# Serial single and paired swaps in a three-helix minibinder against a RelE/ParE-family toxin

The target is a type II toxin-antitoxin system toxin of the RelE/ParE family, from Aequorivita; the sequence shown may be one domain of it. In bacteria, such toxins are typically held in check by a partner antitoxin.

Target sequence: MDFNLEFSREADIEFNTIDCFFCAIGVGARFHKDFHLQMMRIQSNPFQFQVRYGDIRIVHLKDFKYSIHYNVVNETITVLRILNQHQSY

Starting binder, 88 residues: NEKEEIEKAFEKFISGVGNSVKKIIEILKNAEEELTEEEMEEIADYIADIVEEFEDFAKAMAKYGYDVTEDLRKLFKAILKILLKASQ

Modelled complex:
């Protein structure tokens, strides 16, 4: 089943900020590899990651201390936040 | 000269990005209903290659005083949107 993918305004801003920072210090390609691998896993089976709060699911990046917070409502995956892992409770 | 170096940087950028996009599309078209772990990792590697091409081009332009960061960010988002559409 195909799911629509959306980013909240907050997640879009957070992604751009994180992307800008990691590119500036020379690890942008590594960040994008990790991030998009996790996004493909979410899109492949959005229910494989356990609900943590309400309807929010959290996926951690492998090589970076950031987490993707998303939910699934009416066949739409919404990336809600992309937060440093110390902020992801 | 500056003009020739800028043109060479742009040609390398277009060729490199174009090659990686073609490879991703080939993987998506040859995939069954769902991507395997190996296919996902291959796609992620090509995305990383695209980002490196973007970084290289931005550095080449910065050498001559051009700041193309925002333009490249917009283009990268458009490329990702096209690839996502192709995966459906």
């Amino acid at each position: 089943m195909d799911f629509n993918l959306e980013f909240s305004r907050e997640a879009d801003i957070e992604f751009n900020t994180i992307d800008c920072f990691f590119c500036a210090i020379g690890v942008g390609a590594r960040f994008h590899k990790d991030f998009h691998l996790q996004m493909m896993r979410i899109q492949s089976n959005p229910f494989q990651f356990q609900v943590r709060y309400g309807d929010i699911r959290i996926v951690h990046l492998k090589d970076f201390k950031y987490s993707i917070h998303y939910n699934v409502v009416n066949e739409t995956i919404t990336v809600l936040r992309i937060l440093n892992q110390h902020q992801s409770y | 000269n500056e003009k020739e170096e800028i043109e060479k940087a742009f040609e390398k950028f277009i060729s490199g990005v174009g090659n990686s996009v073609k490879k991703i599309i080939e993987i998506l078209k040859n995939a069954e209903e769902e991507l395997t772990e190996e296919e996902m990792e291959e796609i992620a590697d090509y995305i990383a290659d695209i980002v490196e091409e973007f970084e290289d081009f931005a550095k080449a332009m910065a050498k001559y005083g051009y700041d193309v960061t925002e333009d490249l960010r917009k283009l990268f988002k458009a490329i990702l949107k096209i690839l996502l559409k192709a995966s459906q």

Every statement about binding below is a forecast drawn from modelled structures; neither the shapes nor the outcomes were measured.

## The site

The starting binder used two of its helices. Its helix 2 ran along a helical stretch of the target. There, binder E37 and D45 formed salt bridges with target R41 and K33, while binder M40, I43, A44, I47, A48, V51 and E52 lay against target A29, H32, K33, H36, L37, M40 and R41. Binder helix 3 added F76 on target H32, K77 hydrogen-bonded to target N16, and L80 on target H36. The surface is thus a mix of greasy patches, histidines and positive charge.

Each mutant was compared with the parent, meaning the best design up to that point.

## T36S with K81W

Binder T36 sat in the loop before helix 2, and K81 in helix 3. Neither had a lasting contact with the target. The predicted effect of the pair was positive, and both swaps passed into the parent. S36 and W81 still made no lasting contact, so the contacts do not explain the gain, and the two swaps cannot be told apart.

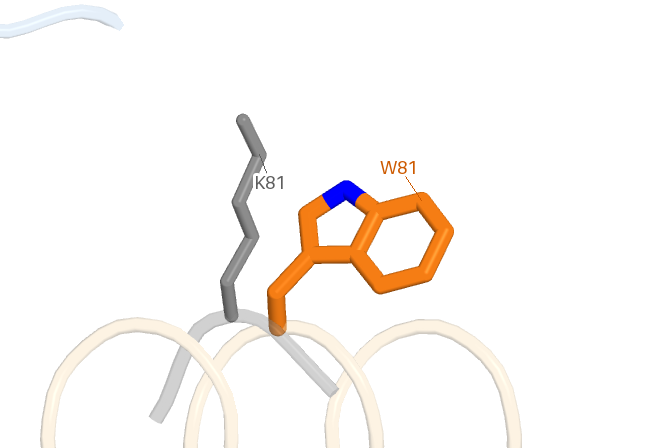
K81W on the binder, with the old side chain in gray and the new one in orange; target residues would be blue, but none is close enough to be drawn. Each close-up shows one of several predicted models, with close polar atoms joined by dashes; some don't hold up in repeat predictions, and the text doesn't count them.

## E37Y with A58R

Binder E37, near the start of helix 2, now only grazed target L37. A58, further along the same helix, had no steady contact. This mutant was more likely to bind, by the model, and became the parent. Y37 lay against target L37 and R41, while R58 still touched nothing consistently. A broad aromatic ring plausibly covers these two residues better than a short acid, but the pair was tested together.

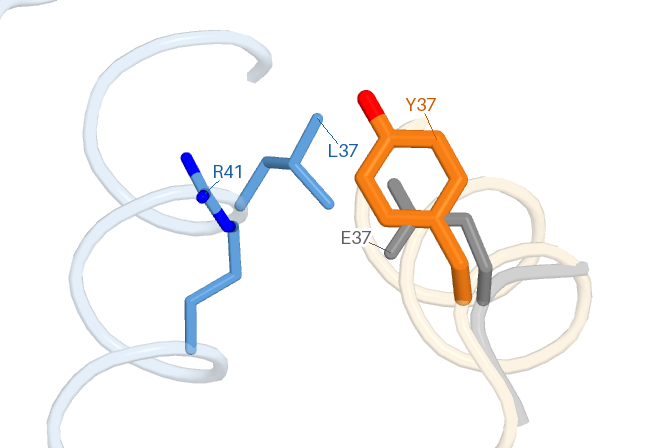
E37Y on the binder, with target residues L37 and R41.

## I47L with Q88Y

Binder I47, in the middle of helix 2, rested on target H36. Q88, at the chain's end, came only lightly near target D2. The calculation strongly disfavored the double mutant, and the parent stayed. No dependable placement emerged, so there are no new contacts to read. Which swap did the harm is unknown.

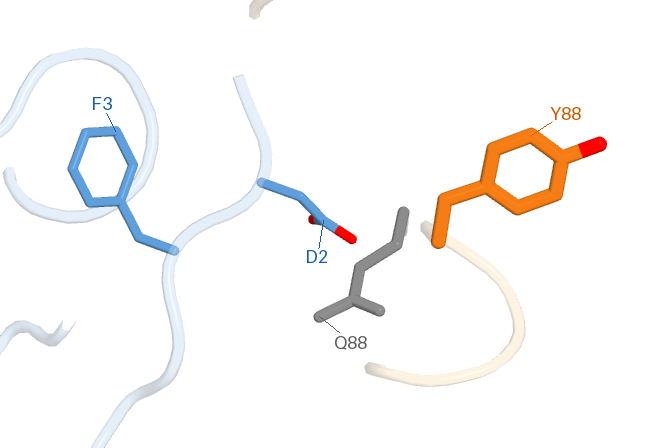
Q88Y on the binder, the variant laid onto the earlier design's pose, with target residues D2 and F3.

## A48D with E52D

Binder A48 and E52, one turn apart on helix 2, both sat against target A29. With two aspartates in their places, the mutant ranked worse and was not kept. The binder settled in a different pose: D48 hydrogen-bonded to target Y66 and N84 and also lay against N84, while D52 made slight contact with target Q87. A charged group may fit poorly beside a small, nonpolar alanine, though the two swaps were not separated.

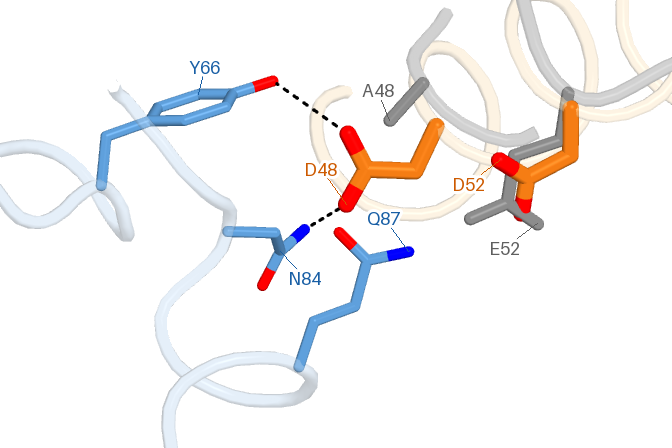
A48D and E52D on the binder, the old binder laid onto the new pose, with target residues Y66, N84 and Q87.

## M40F with L80Y

Binder M40 of helix 2 covered target M40 and R41, and binder L80 of helix 3 lay on target H36. Replacing both with aromatic residues was predicted to weaken binding severely, and the parent was retained. The model gave no trustworthy pose. Both new side chains are bulkier at their ring, which may have crowded the contact, but neither can be blamed alone.

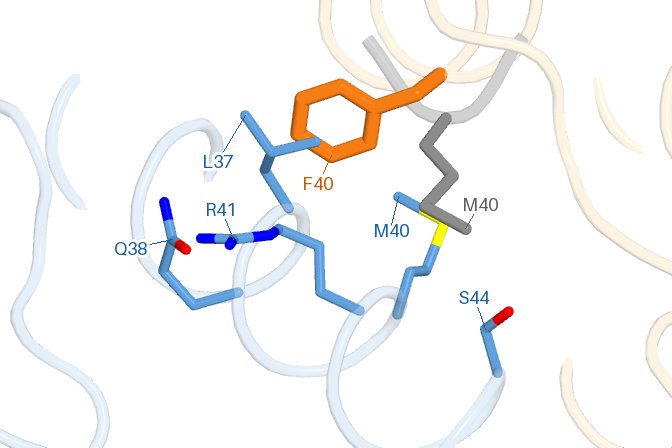
M40F on the binder, the variant laid onto the earlier design's pose, with target residues L37, Q38, M40, R41 and S44.

## D45S

Binder D45, on helix 2, held a salt bridge with target K33 and lay against it. This single swap ranked far worse, so D45 stayed. The mutant's placement was too uncertain to yield contacts. Serine is polar but uncharged and cannot replace the salt bridge, which is the likely reason.

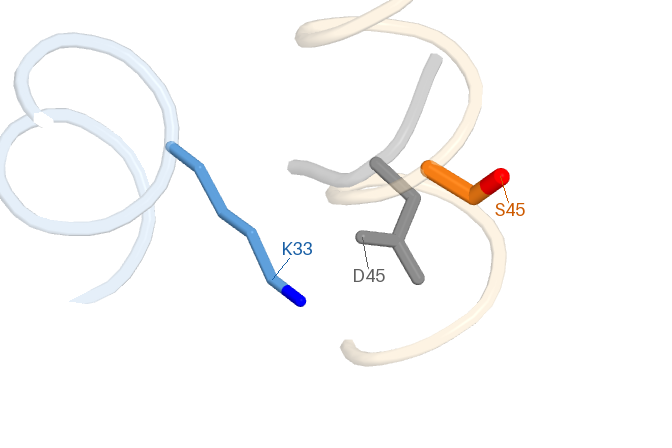
D45S on the binder, the variant laid onto the earlier design's pose, with target residue K33.

## I43M

Binder I43, on helix 2, packed against target M40. Methionine here was disfavored by the calculation, and the parent was unchanged. M43 still met target M40, but the binder as a whole shifted. The local contact therefore does not explain the loss; a longer, more flexible side chain may simply have fitted less neatly.

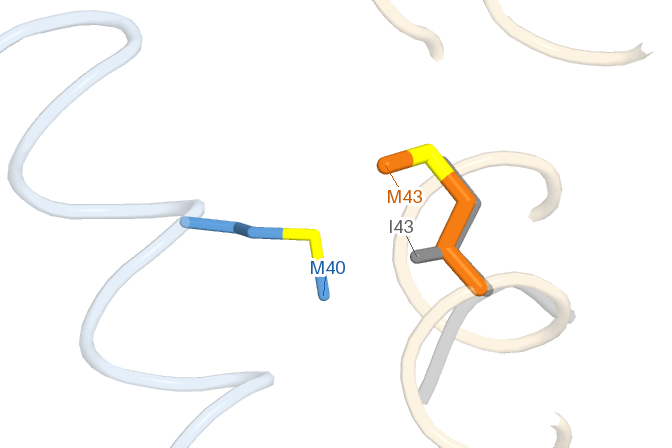
I43M on the binder, with target residue M40.

## A48E with L84W

Binder A48 again began on target A29, while L84, late in helix 3, lightly touched target Q43. The pair was less likely to bind, by the model, and was dropped. The pose changed: E48 packed against target N84 and Q87, with a hydrogen bond to Q87, and W84 came only faintly near target A24. A long acid may suit the spot beside A29 badly, but the large tryptophan could equally have contributed.

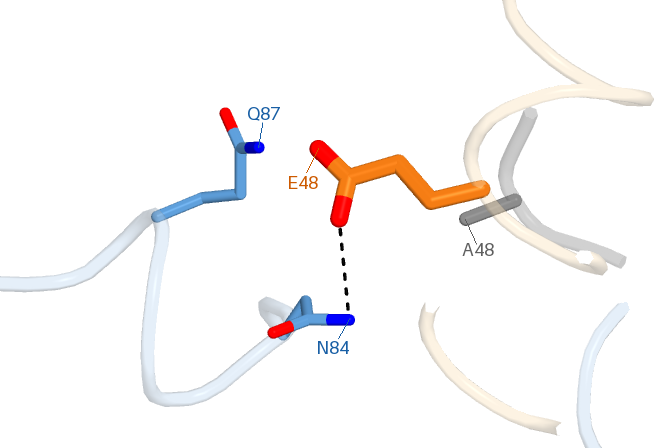
A48E on the binder, the old binder laid onto the new pose, with target residues N84 and Q87.

## I43A with F76I

Binder I43 covered target M40, and F76, on helix 3, covered target H32. Trimming both was predicted to weaken binding greatly, and the parent held. No reliable pose was found. Both swaps reduce greasy bulk, a plausible cause, though their shares cannot be divided.

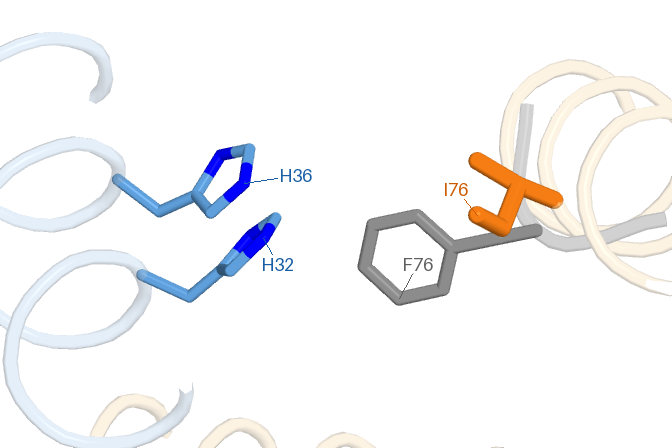
F76I on the binder, the variant laid onto the earlier design's pose, with target residues H32 and H36.

## I47L with F76S

I47L came back with a different partner. Binder I47 still sat on target H36 and F76 on target H32. The predicted effect was strongly negative, and neither swap was kept. Again the model offered no placement to interpret. Serine gives up the phenylalanine's nonpolar surface, which may matter, but I47L was present too.

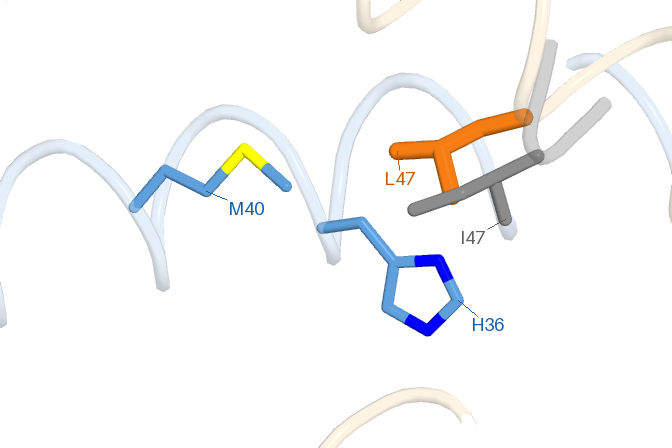
I47L on the binder, with target residues H36 and M40.

## E41V

Binder E41, on helix 2, made only light contact with target K33 and L37. Even so, this lone swap ranked far worse, and the glutamate stayed. The pose could not be trusted. Valine removes a negative charge close to the positive K33, a possible reason, although such slight contacts hardly foretold so large a loss.

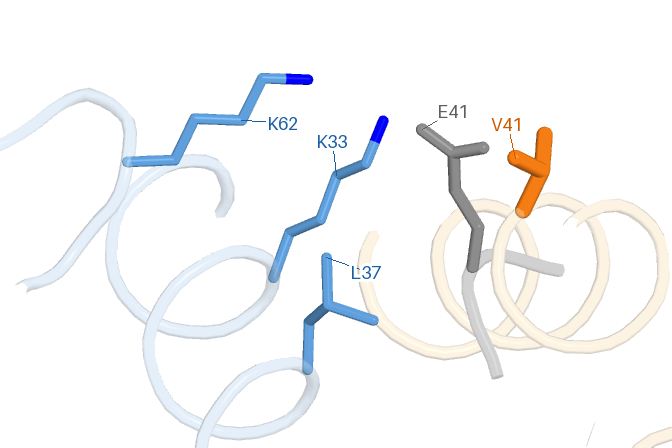
E41V on the binder, the variant laid onto the earlier design's pose, with target residues K33, L37 and K62.

## F76R

Binder F76, on helix 3, lay against target H32. Changing it to arginine, with nothing else altered, was predicted to strengthen binding by a large margin, and R76 entered the parent. It formed a salt bridge with target D19. Elsewhere, binder E41 now packed on target L37, I47 on H32 and A48 on K33, while A44 gave up L37, D45 its packing on K33, and L80 its hold on H36. Pairing opposite charges is the likeliest source of the gain, perhaps helped by the rearrangement.

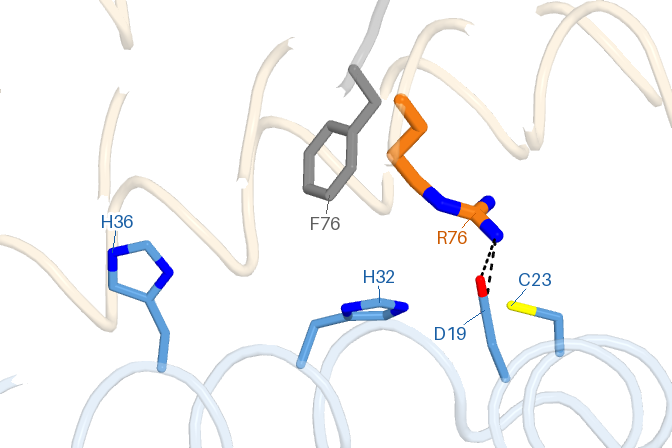
F76R on the binder, with target residues D19, C23, H32 and H36.

## A48G with K85G

In the new parent, binder A48 touched target A29 and K33, and K85, on helix 3, lightly met target L5 and Q43. The double glycine mutant ranked far worse and was set aside. G48 kept only a faint touch on A29, and G85 had no steady contact. Binder V51 gained target G28, while W81 exchanged L5 for F15. Glycine lacks a side chain and tends to loosen helices, which may account for the drop, but the two sites were not separated.

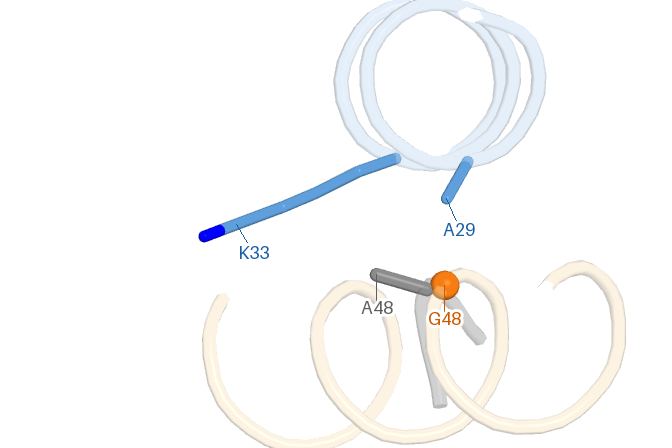
A48G on the binder, with target residues A29 and K33.

## Y37E with E52M

Binder Y37 lay on target L37 and R41, and E52 on target A29. The first swap restored the original glutamate. The calculation saw essentially no difference, and the parent remained. E37 just brushed R41, while M52 still packed on A29. The tyrosine's contacts may be worth little, or the methionine may have offset their loss.

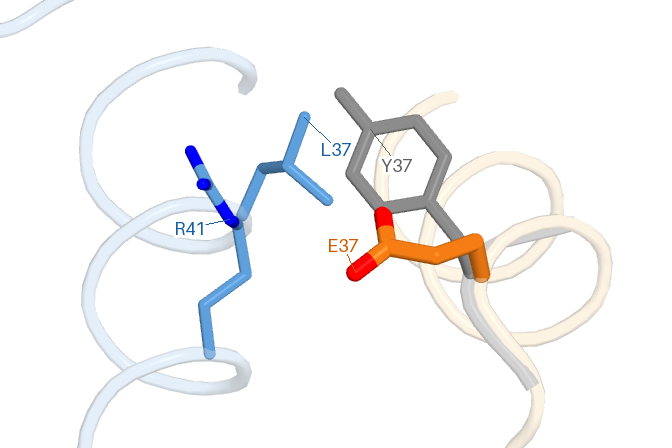
Y37E on the binder, with target residues L37 and R41.

## E34K with L84M

Binder E34, in the loop before helix 2, lightly touched target S44. L84 packed on target L5, H36, M39 and Q43, and its backbone hydrogen-bonded to Q43. The mutant ranked level with the parent, which was kept. K34's side chain hydrogen-bonded to the backbone of S44. M84 kept the backbone bond and packed on L5, F35, H36 and M39. Contacts by binder E41 on L37, A48 on K33 and K77 on F15 disappeared. Leucine and methionine are both nonpolar, which may be why little changed.

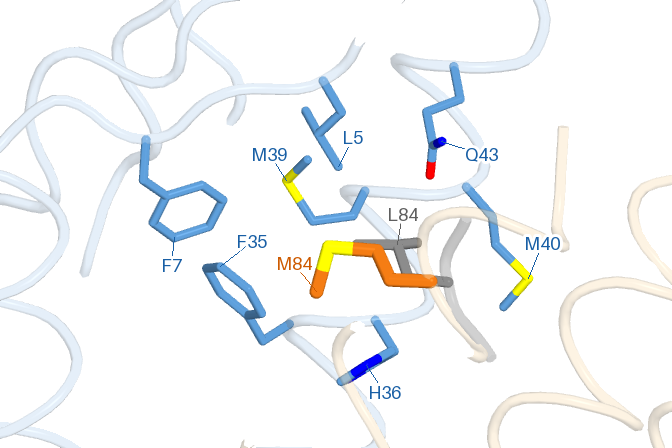
L84M on the binder, with target residues L5, F7, F35, H36, M39, M40 and Q43.

## K29E with W81K

Binder K29, on helix 1, had no lasting contact with the target, whereas W81 now packed on target L5 and F7. The second swap restored the original lysine. Predicted binding was about even, and the parent was not replaced. E29 stayed clear of the target and K81 only skimmed F7. The tryptophan's greasy contacts thus seem to add little, unless K29E masked a loss.

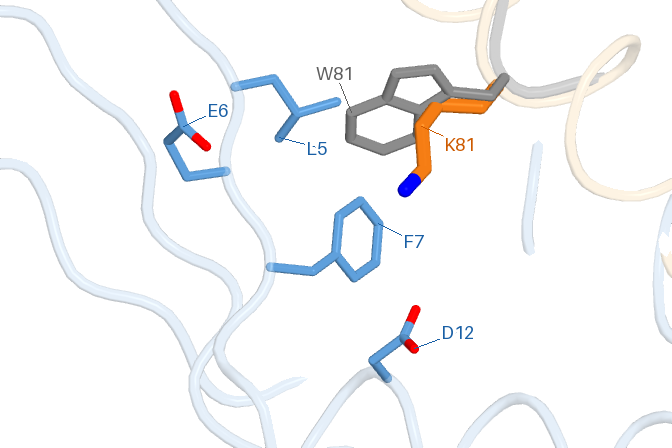
W81K on the binder, with target residues L5, E6, F7 and D12.

## I47G

Binder I47 now packed on both target H32 and H36. Cutting it back to glycine, alone, was heavily disfavored by the calculation, so isoleucine stayed. No firm pose resulted. The loss of the whole nonpolar side chain between two histidines is the probable cause.

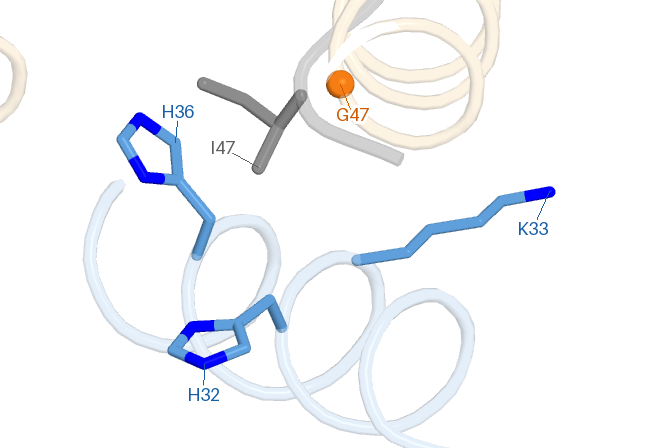
I47G on the binder, the variant laid onto the earlier design's pose, with target residues H32, K33 and H36.

## D45Q with R76Q

Binder D45 held its salt bridge with target K33, and R76 its own with target D19. With glutamine at both positions, the mutant ranked far worse, and both charged residues were retained. The model could not place it dependably. Glutamine is polar but uncharged, so neither salt bridge could persist; how much each mattered here is unresolved.

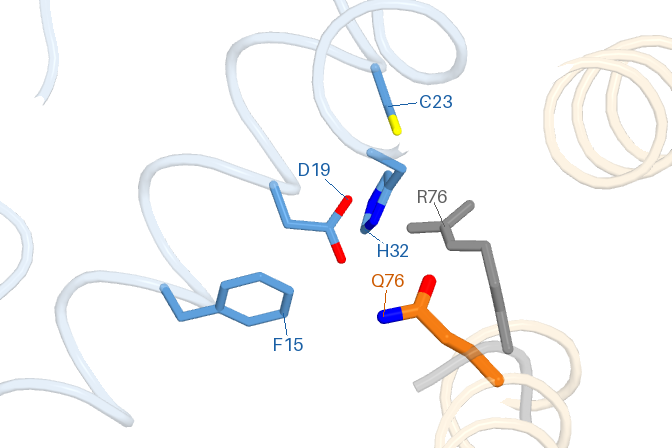
R76Q on the binder, the variant laid onto the earlier design's pose, with target residues F15, D19, C23 and H32.

## K77T

Binder K77, on helix 3, formed a salt bridge with target D12, a hydrogen bond to N16 and packing on F15. Its replacement by threonine made no real difference to predicted binding, and the parent stood. T77 only lightly touched target D19, while binder R76 gained packing on H32. That new contact may have made up for some of what was lost, but the contacts do not fully explain so even a result.

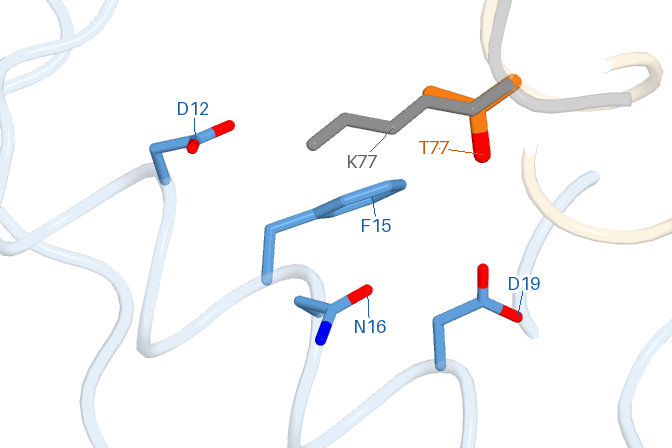
K77T on the binder, with target residues D12, F15, N16 and D19.

## The best design

The best design overall was the F76R mutant, which also carried T36S, K81W, E37Y and A58R. It ranked far better than the start, by the model.

Best binder sequence: NEKEEIEKAFEKFISGVGNSVKKIIEILKNAEEELSYEEMEEIADYIADIVEEFEDFRKAMAKYGYDVTEDLRKLRKAILWILLKASQ

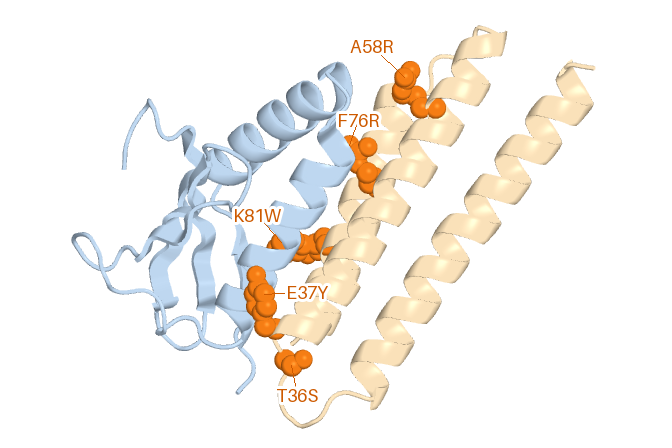
The whole complex, target in pale blue and binder in pale orange, with the side chains that differ from the start as orange spheres.

## What this target wants from a binder

The predictions favor a binder whose charges answer the target's. An acid at binder position 45 suits target K33: serine alone was costly there, and glutamine failed in a pair. At position 76, arginine facing target D19 brought a large predicted gain over phenylalanine; isoleucine, serine and glutamine all sat in failed pairs, so their own effects are unproven. Glutamate at 41, close to K33 and L37, is also worth keeping, since valine alone was predicted to do great harm.

Between the charges, helix 2 needs well-fitted nonpolar residues. Isoleucine at 47 meets H32 and H36, and glycine is to be avoided; leucine failed twice, but always with a partner. Isoleucine at 43 suits target M40 better than methionine did, and alanine there is doubtful. Position 48, beside A29, seems to want a small side chain such as alanine: acids came with a changed pose and glycine with a large loss, though always in pairs. Aromatic residues at 40 and 80 are a risk, again judged only together.

Other positions look forgiving. Tyrosine or glutamate at 37, tryptophan or lysine at 81, leucine or methionine at 84, and glutamate or methionine at 52 gave similar predictions in pairs, and lysine or threonine at 77 did so alone. A visible contact, even a salt bridge, is therefore no proof of importance. The predictions favor guarding the center of helix 2 and the arginine at 76, and exploring more freely at these tolerant sites.